# Side-chain swaps in a nanobody against the RNA polymerase sigma-24 subunit

The target was the RNA polymerase sigma-24 subunit from the Terrabacteria group, possibly a single domain of it: MALLQRYMDAVARVDIDAMVELVREDVVLTMPPNPFWFTSRDAMFAFIRPNLDPASPMFVGHWRTLPVRVNGQLGMAGYLQRPGTSVFRAQLIDVLRIEDGRVAQITTFEPHLFPAFGLPMTL

The starting binder was a nanobody (VHH): EVQLVESGGGLVQPGGSLRLSCAASGRIFNILAMGWYRQAPGKGRELVAGINIILSSIGYADSVKGRFTISRDNAKNTLYLQMNSLRPEDTAVYYCAFELNEYEGGKWVNKDYWGQGTLVTVSS

Structure prediction before any mutation:
């Protein structure tokens, strides 16, 4: 729970260094049903960083997060306010597997699953 | 083998328009991102416009916002850049790039593929 809150806080304030410290070097990230896999922290953040960095032309905007449980596992529901908009829209659910105080696996689900967990589609 | 081929560059007057195309061929699986980059003589390569497939996001360098539009045709694995209101400072070699998620050596890796570039010259 404490690690989940730190993860959510880092995402919400777009603190990339904090996110990197919370994640194992050998983290596995999957995004079902998409066939994409990331099997290292370096590969994952190389892909993600341009979208989270406010200085990047690819910056996607600001995040709000809510905790969620998915089949007893800890998760984070992410809502994204895209540039030029005022509404935070459902974007993803990250389900975390934690080992030795760090995130070892992230499974990212698409926003169409939000209603199944009683989550609103907007904030 | 993935190959990217740009086309559509050329000489155009200030205020004119060009449309660049980037045709991807080969084993195109699991595209993570696509983008257009440019490099003016004596300068570093800079991102002009990009698409993140996973986050469904599109971004533009500040210098081209409102003038350039990136788009793609999923069925043909083709990336486009519509360039309007062109200026002399847009003169550069334009490159397309695809980032793919590939299984290699027992691991999944991110791999960048680049085209050879197409020259855009904006001059009166």
């Amino acid at each position: 729970m404490a690690l989940l809150q730190r993860y959510m806080d880092a995402v919400a304030r777009v603190d990339i260094d904090a996110m990197v410290e919370l994640v194992r070097e050998d983290v596995v990230l999957t995004m079902p049903p998409n066939p994409f896999w990331f099997t290292s922290r370096d590969a994952m953040f190389a892909f993600i960083r341009p979208n989270l960095d406010p200085a990047s032309p690819m910056f996607v905007g600001h995040w709000r997060t809510l905790p969620v449980r998915v089949n007893g596992q800890l998760g984070m529901a992410g809502y994204l306010q895209r540039p030029g908009t005022s509404v935070f829209r459902a974007q993803l659910i990250d389900v975390l597997r934690i080992e030795d105080g760090r995130v070892a696996q992230i499974t990212t689900f698409e926003p169409h699953l939000f209603p199944a967990f009683g989550l609103p589609m907007t904030l | 083998e993935v190959q990217l081929v740009e086309s559509g560059g050329g000489l155009v007057q200030p205020g004119g328009s060009l449309r660049l195309s980037c045709a991807a061929s080969g084993r195109i699986f699991n595209i993570l991102a696509m983008g257009w980059y440019r490099q003016a003589p004596g300068k570093g390569r800079e991102l002009v416009a990009g698409i993140n497939i996973i986050l469904s996001s599109i971004g533009y360098a500040d210098s081209v916002k409102g003038r350039f539009t990136i788009s793609r045709d999923n069925a043909k694995n083709t990336l486009y850049l519509q360039m309007n209101s062109l200026r002399p400072e847009d003169t550069a070699v334009y490159y397309c790039a695809f980032e793919l998620n590939e299984y290699e050596g027992g691991k999944w890796v991110n791999k960048d593929y680049w085209g050879q570039g197409t020259l855009v010259t904006v001059s009166s």

Residues are numbered sequentially along each chain, not by an antibody scheme. All structures and all gains or losses in binding were computed, and none was checked by experiment.

The site centered on a hydrophobic patch formed by the target's loop residues Met31, Phe36 and Phe38 and its helix residue Phe47. The binder covered it with Leu32 of CDR1 and Ile54 of CDR2. To one side, CDR2 hydrogen-bonded to the target's Asn51 and Arg82. To the other, CDR3 lay along the target's Trp37 and Thr39.

Each round began from the best design so far and was compared with it. Swaps, always in the binder, were carried forward only when the variant ranked higher.

## Round 1: Leu32Phe and Gly50Leu

Leu32Phe with Gly50Leu ranked far worse. Leu32 had nestled against the target's Phe36, Phe38 and Phe47, while Gly50 in CDR2 only grazed its Met58. The variant had no reliable binding pose. Both swaps added bulk, so crowding at either position was plausible.

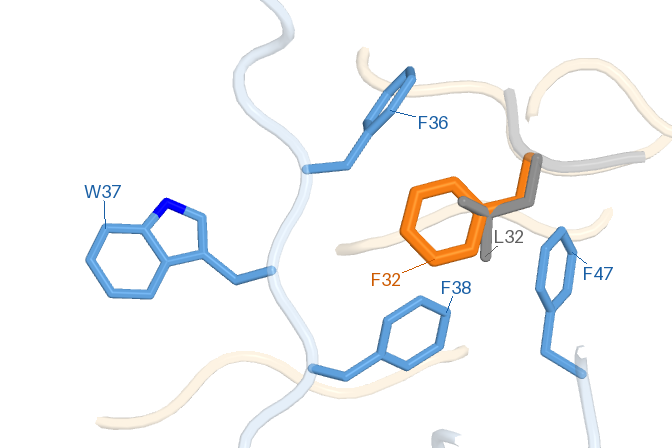
Leu32Phe beside the target's Phe36, Trp37, Phe38 and Phe47, with the old side chain in gray, the new one in orange and target residues in blue. Dashes in these pictures mark polar contacts in a single prediction; the discussion ignores those that don't recur across predictions.

## Round 2: Leu32Phe and Leu55Gly

Pairing Leu32Phe with Leu55Gly was predicted to be severely damaging. Leu55 in CDR2 had rested on the target's Asn51 and Val60, its backbone hydrogen-bonded to Arg82. Glycine removed that side chain and may have loosened the loop. With no trustworthy pose, its effect could not be separated from that of Phe32.

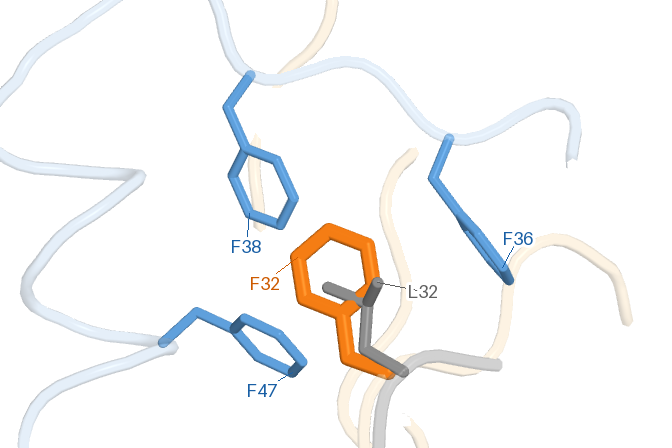
Leu32Phe, laid onto the earlier pose, with the target's Phe36, Phe38 and Phe47.

## Round 3: Asn30Arg and Gly50Asp

Asn30Arg and Gly50Asp together ranked far lower. Asn30 in CDR1 had leaned on the target's Phe36, and Gly50 sat near its Met58. No convincing complex emerged. Both swaps put charges near nonpolar side chains, where shedding water may have been costly.

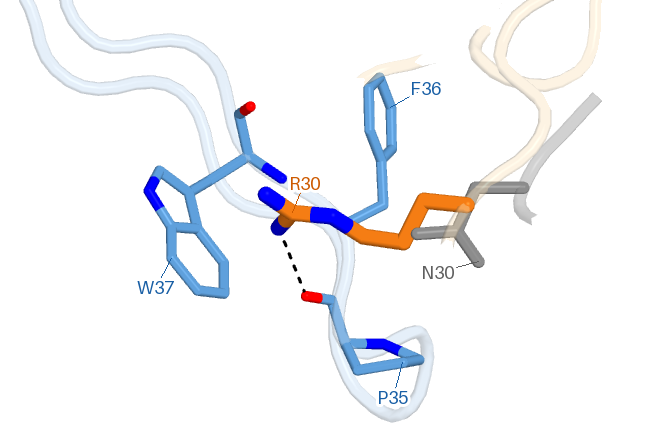
Asn30Arg near the target's Pro35, Phe36 and Trp37.

## Round 4: Gly59Asp

On its own, Gly59Asp was computed to be highly unfavorable. This CDR2 glycine had only brushed the target's Pro57 and Met58, yet replacing it left the pose uncertain. A residue with little contact can still matter, perhaps here because its small size let the two surfaces approach.

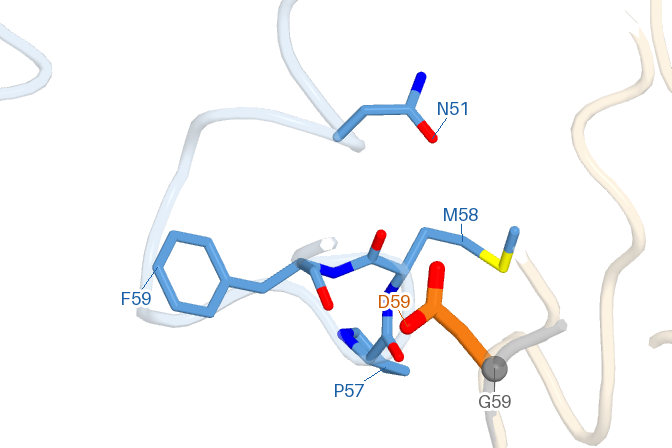
Gly59Asp, overlaid on the earlier pose, near the target's Asn51, Pro57, Met58 and Phe59.

## Round 5: Ile31Trp, Leu32Ser and Leu55Gly

The combination of Ile31Trp, Leu32Ser and Leu55Gly ranked much worse. Ile31 had skimmed the target's Phe36, whereas both leucines had packed firmly. No dependable pose was found. Losing their hydrophobic side chains was a likely cause, though the bulky tryptophan could also have contributed.

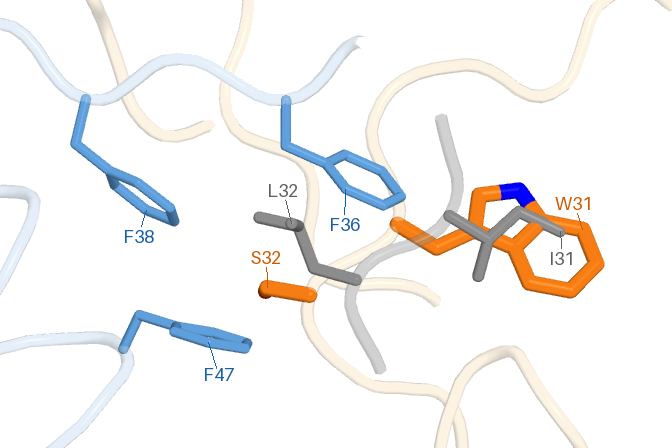
Ile31Trp and Leu32Ser, placed on the earlier pose, with the target's Phe36, Phe38 and Phe47.

## Round 6: Ile31Thr and Trp108Tyr

Ile31Thr with Trp108Tyr was predicted to be advantageous, and both were carried forward. Thr31 grazed the target's Phe36 just as isoleucine had. In CDR3, Tyr108 kept an aromatic ring against the target's Trp37 but lacked the tryptophan's packing and backbone hydrogen bond with Thr39. These contacts did not explain the gain, and neither swap was tested alone.

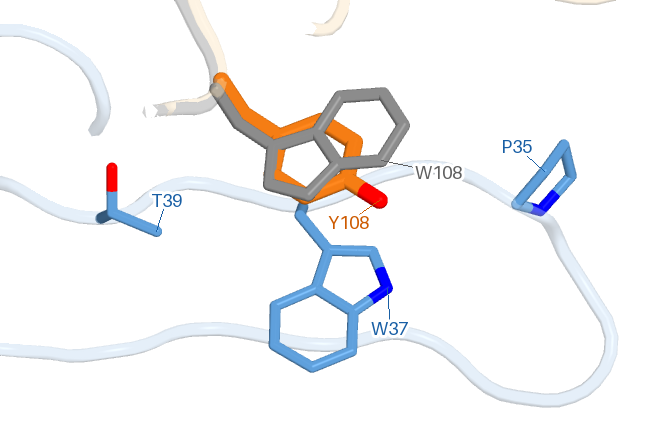
Trp108Tyr with the target's Pro35, Trp37 and Thr39.

## Round 7: Phe29Pro and Asn52Ser

The variant carrying Phe29Pro and Asn52Ser ranked lower. Phe29 in CDR1 had lain against the target's Pro35, but proline made no lasting contact. In CDR2, the shorter Ser52 lost the hydrogen bond to the target's Asn51 and only skimmed Asn51 and Met58. A new hydrogen bond from the binder's Asn30 to the Pro35 backbone apparently did not compensate.

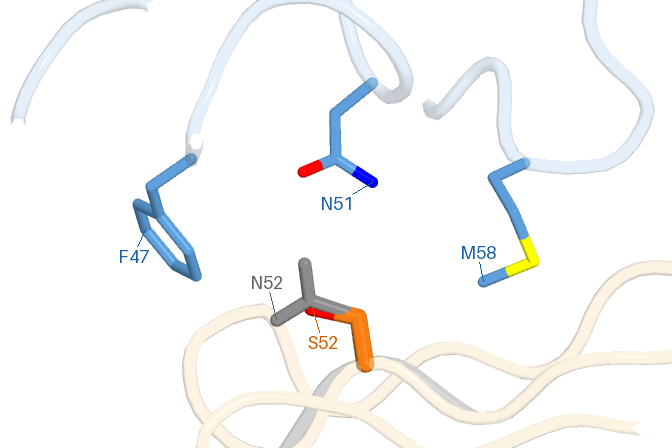
Asn52Ser with the target's Phe47, Asn51 and Met58.

## Round 8: Phe29Ser

Phe29Ser was predicted to be tolerated, ranking about level, and was not kept. Serine gave up the packing on the target's Pro35 and only brushed Phe36. The ring therefore seemed dispensable, which suggested that round 7 had suffered from proline's backbone constraint or from the change at position 52.

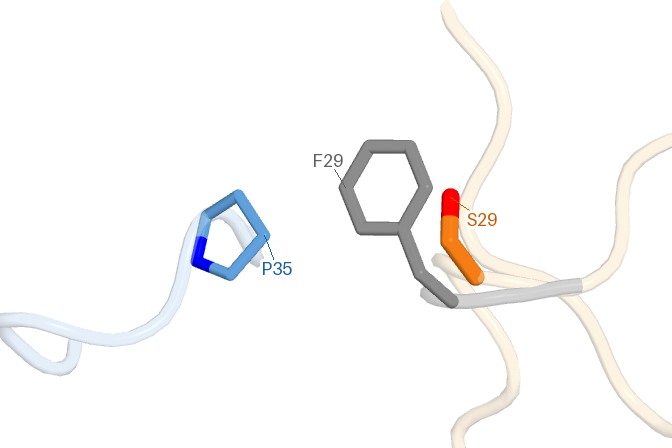
Phe29Ser beside the target's Pro35.

## Round 9: Ala33Pro, Asn52Lys and Lys107Glu

Together, Ala33Pro, Asn52Lys and Lys107Glu were computed to be strongly unfavorable. Asn52 had hydrogen-bonded to the target's Asn51, while Ala33 and Lys107 lightly touched its Phe47 and Thr39, respectively. No reliable pose remained. Proline may have distorted the end of CDR1, but the added lysine and the charge reversal in CDR3 were also candidates.

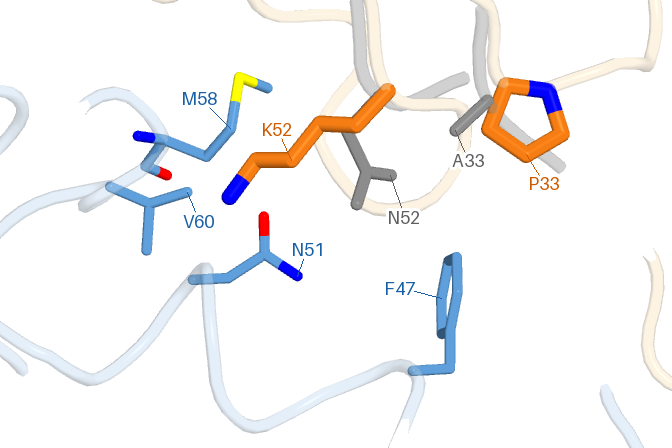
Asn52Lys and Ala33Pro, superimposed on the earlier pose, with the target's Phe47, Asn51, Met58 and Val60.

## Round 10: Ser56Arg

Ser56Arg ranked higher and entered the best design so far. In the preceding model, this CDR2 serine had made only faint contact with the target's Arg82. Arginine reached further, hydrogen-bonding to the backbone of the target's Gln91 and packing on Pro111. Its length and hydrogen-bond donors offered a possible, though not certain, explanation.

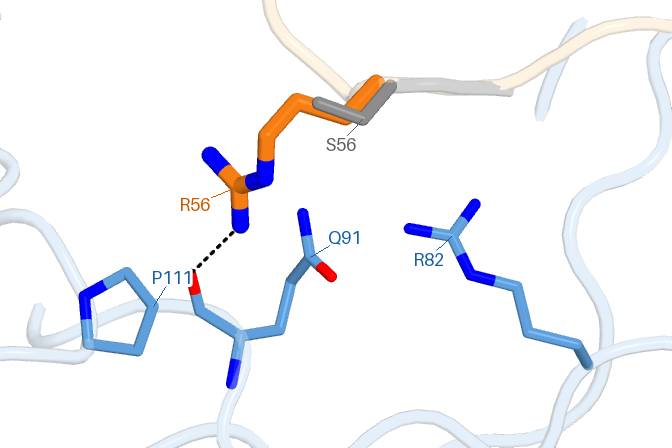
Ser56Arg with the target's Arg82, Gln91 and Pro111.

## Round 11: Arg56Pro

Arg56Pro ranked about the same, so arginine stayed. Proline lost the contacts with the target's Gln91 and Pro111 but formed a backbone hydrogen bond to Arg82. Elsewhere, the binder's Glu99 stopped packing on the target's Phe47. Arginine's reach was evidently not essential, and proline may have compensated by steadying the loop.

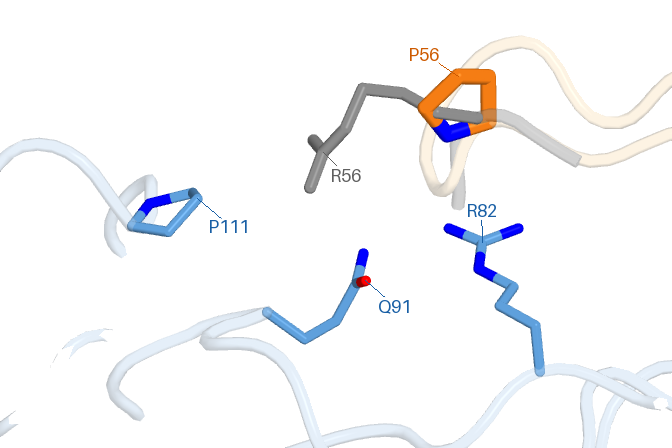
Arg56Pro with the target's Arg82, Gln91 and Pro111.

## Round 12: Asn52Arg, Arg56Lys and Glu99Asp

Asn52Arg, Arg56Lys and Glu99Asp were computed to be favorable as a set, and all were carried forward. Arg52 kept the hydrogen bond to the target's Asn51, added one to the Phe47 backbone, and lay against Phe47, Pro50, Asn51 and Met58. Arginine suits such a helix surface because its long stem can pack while its tip donates hydrogen bonds.

Lys56 traded the contacts with the target's Gln91 and Pro111 for a backbone hydrogen bond to Arg82. The shorter Asp99 in CDR3 drew back from the target's Phe47.

Nearby packing shifted too. The binder's Ala33, Ile53 and Ile54 gained contact with the target's Phe47, Phe36 and Phe38, respectively, while its Asn30, Leu32 and Tyr108 lost contact with Phe36, Phe38 and Thr39. Arg52 changed most visibly, but its contribution was not isolated.

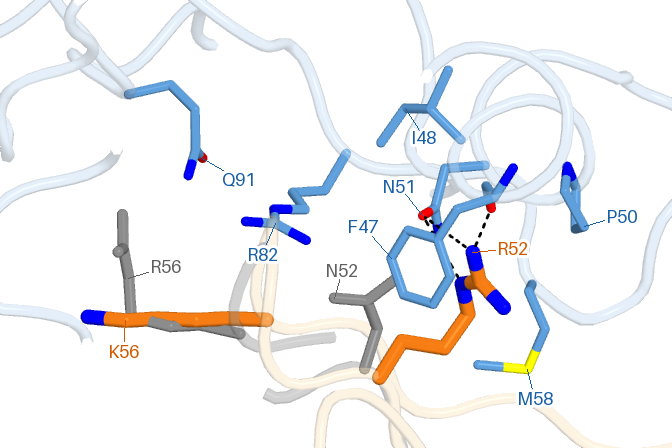
Asn52Arg and Arg56Lys with the target's Phe47, Ile48, Pro50, Asn51, Met58, Arg82 and Gln91.

## Round 13: Ile54Thr

The single swap Ile54Thr was predicted to be very damaging. Isoleucine had fitted among the target's Met31, Phe36, Phe38 and Phe47, whereas threonine reached only Met31 and Phe47. The binder's Leu32 regained contact with Phe38, without rescuing the variant. Threonine is branched like isoleucine but smaller and polar, so it probably underfilled the patch and placed a hydroxyl in oily surroundings.

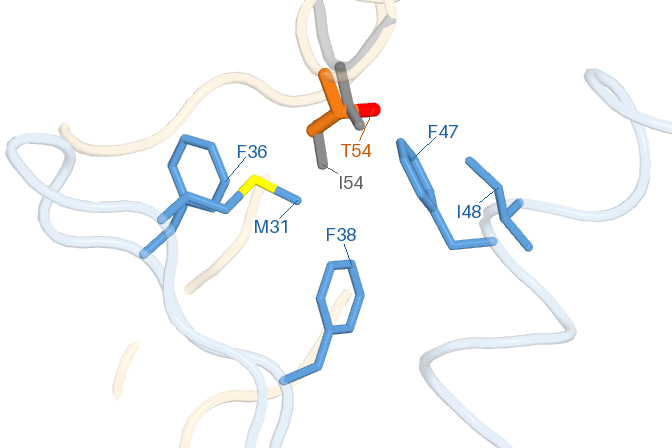
Ile54Thr among the target's Met31, Phe36, Phe38, Phe47 and Ile48.

## Round 14: Thr31Trp and Gly59Ile

With Thr31Trp and Gly59Ile, the design ranked far lower. Thr31 had only grazed the target's Phe36, and Gly59 its Pro57 and Met58. The variant gave no credible pose. As in round 4, position 59 may have lacked room for a side chain, although Trp31 could have shared the blame.

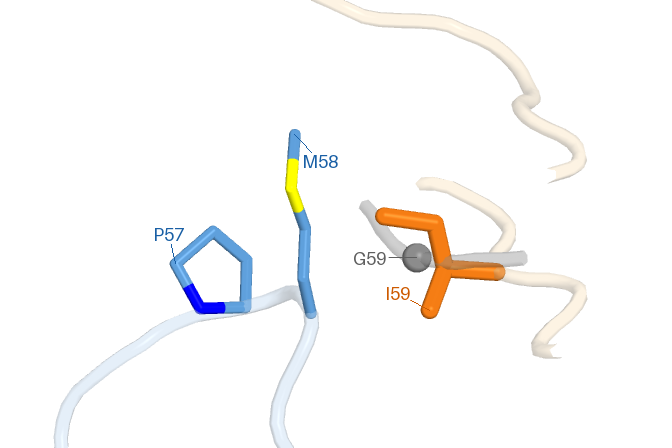
Gly59Ile beside the target's Pro57 and Met58.

## Round 15: Ile54Thr and Tyr108Asp

Ile54Thr combined with Tyr108Asp ranked much worse. Ile54 had filled the hydrophobic patch, and Tyr108 had rested on the target's Trp37. Thr54 alone had still allowed a defined pose, but this pair did not, hinting that replacing the aromatic ring with a small acid did further harm.

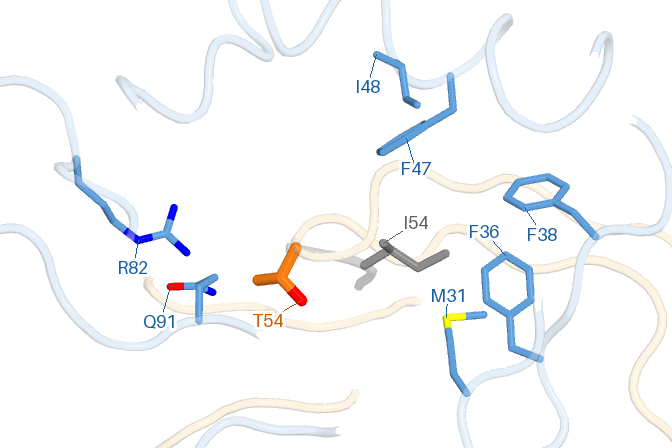
Ile54Thr with the target's Met31, Phe36, Phe38, Phe47, Ile48, Arg82 and Gln91.

## Round 16: Thr31Ile, Leu32Ile and Asp99Glu

Thr31Ile, Leu32Ile and Asp99Glu were jointly computed to be unfavorable. Position 31 still skimmed the target's Phe36, Ile32 added Phe38 to its packing on Phe36 and Phe47, and Glu99 made no persistent contact. The binder's Asn30 gained packing on the target's Pro35 and Phe36, and its Asn110 on Phe38.

However, the binder's Ala33 and Arg52 stopped packing on the target's Phe47, and Ile53 left Phe36. Those central contacts may have been worth more than the ones gained.

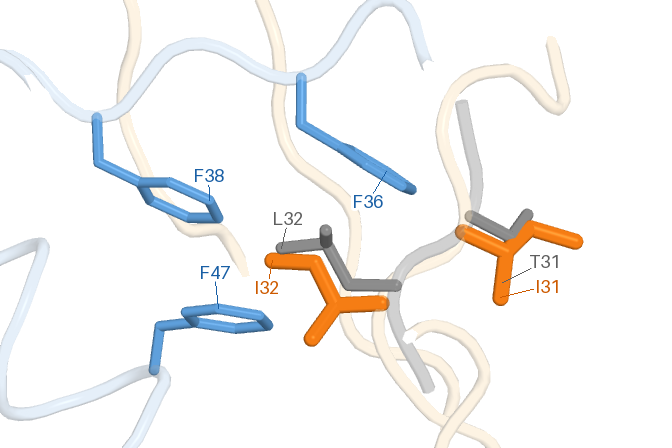
Leu32Ile and Thr31Ile with the target's Phe36, Phe38 and Phe47.

## Round 17: Leu32Val and Ala33Leu

Leu32Val plus Ala33Leu was predicted to be highly damaging. Val32 still met the target's Phe36 and Phe47, but Leu33 lost alanine's contact with Phe47 and found no stable replacement. The binder's Ile53, Ile54 and Leu55 came away from the target's Phe36, Phe38 and Ile48, respectively, while its Asn30 and Asn101 picked up Pro35 and Phe38. The larger residue at 33 may have displaced CDR2, though valine could also have altered the fit.

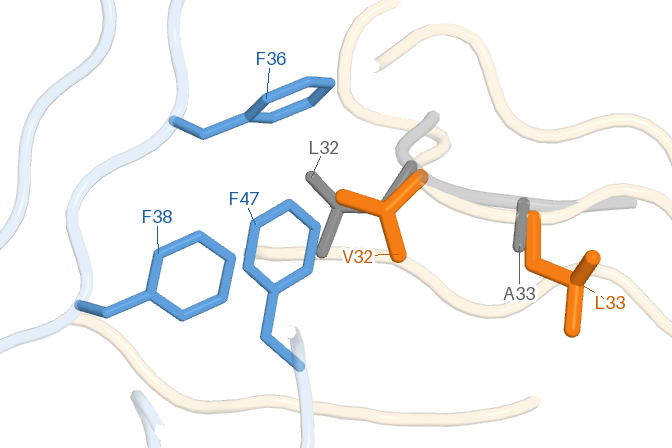
Leu32Val and Ala33Leu with the target's Phe36, Phe38 and Phe47.

## Round 18: Ile51Gly, Ile54Trp and Asn101Ser

Ile51Gly, Ile54Trp and Asn101Ser together ranked far worse, and no reliable pose was obtained. Ile51 had only brushed the target's Met58 but may have supported CDR2. Tryptophan may have overfilled the patch that Ile54 occupied. In CDR3, Asn101 had packed on the target's Phe36 and hydrogen-bonded to the Trp37 backbone, which serine might not reach.

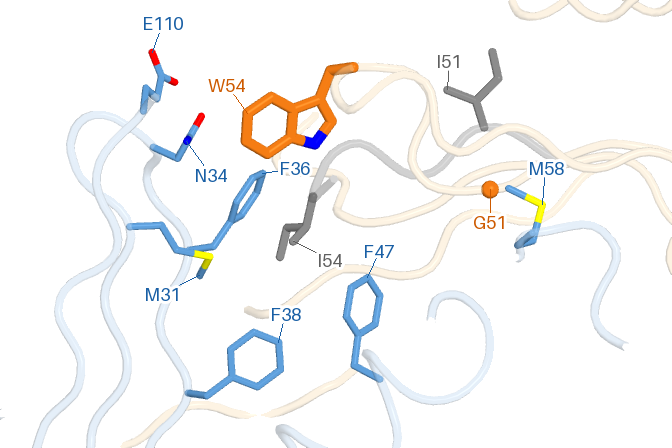
Ile54Trp and Ile51Gly, laid onto the earlier pose, with the target's Met31, Asn34, Phe36, Phe38, Phe47, Met58 and Glu110.

## The final design

The best design overall came from round 12. It ranked far higher than the start, had a confidently predicted interface, and carried Ile31Thr, Asn52Arg, Ser56Lys, Glu99Asp and Trp108Tyr.

Its sequence was: EVQLVESGGGLVQPGGSLRLSCAASGRIFNTLAMGWYRQAPGKGRELVAGIRIILKSIGYADSVKGRFTISRDNAKNTLYLQMNSLRPEDTAVYYCAFDLNEYEGGKYVNKDYWGQGTLVTVSS

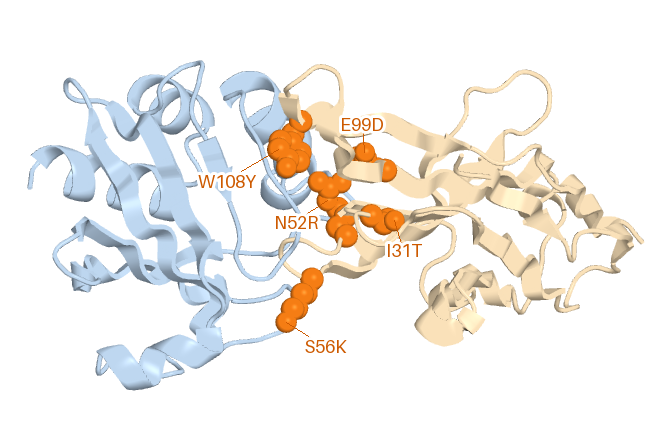
The whole final complex, with the target in pale blue, the binder in pale orange and the side chains that differ from the start as orange spheres.

## What this target wants from a binder

The predictions favored medium-sized aliphatic side chains against the target's Met31, Phe36, Phe38 and Phe47. The clearest case was the binder's Ile54, supported by Leu32, Ile53 and the small Ala33.

Around that core, the best model placed the binder's Arg52 along the target's helix, packing and hydrogen-bonding at Phe47 and Asn51. Leu55 lay against the target's Ile48, Val60 and Trp63, and the backbone of Leu55 and Lys56 bonded to its Arg82. The binder's Asn101 and aromatic Tyr108 held the edge at the target's Trp37. Binder positions 29 and 56 appeared more permissive.

The predictions argued most directly against a small polar residue at binder position 54 and against replacing Gly59, at least with aspartate. Combined swaps also cautioned, less conclusively, against enlarging Gly50 or Ala33, placing tryptophan at 31 or 54, changing Leu32, stripping Leu55 of its side chain, or putting an acid at 108.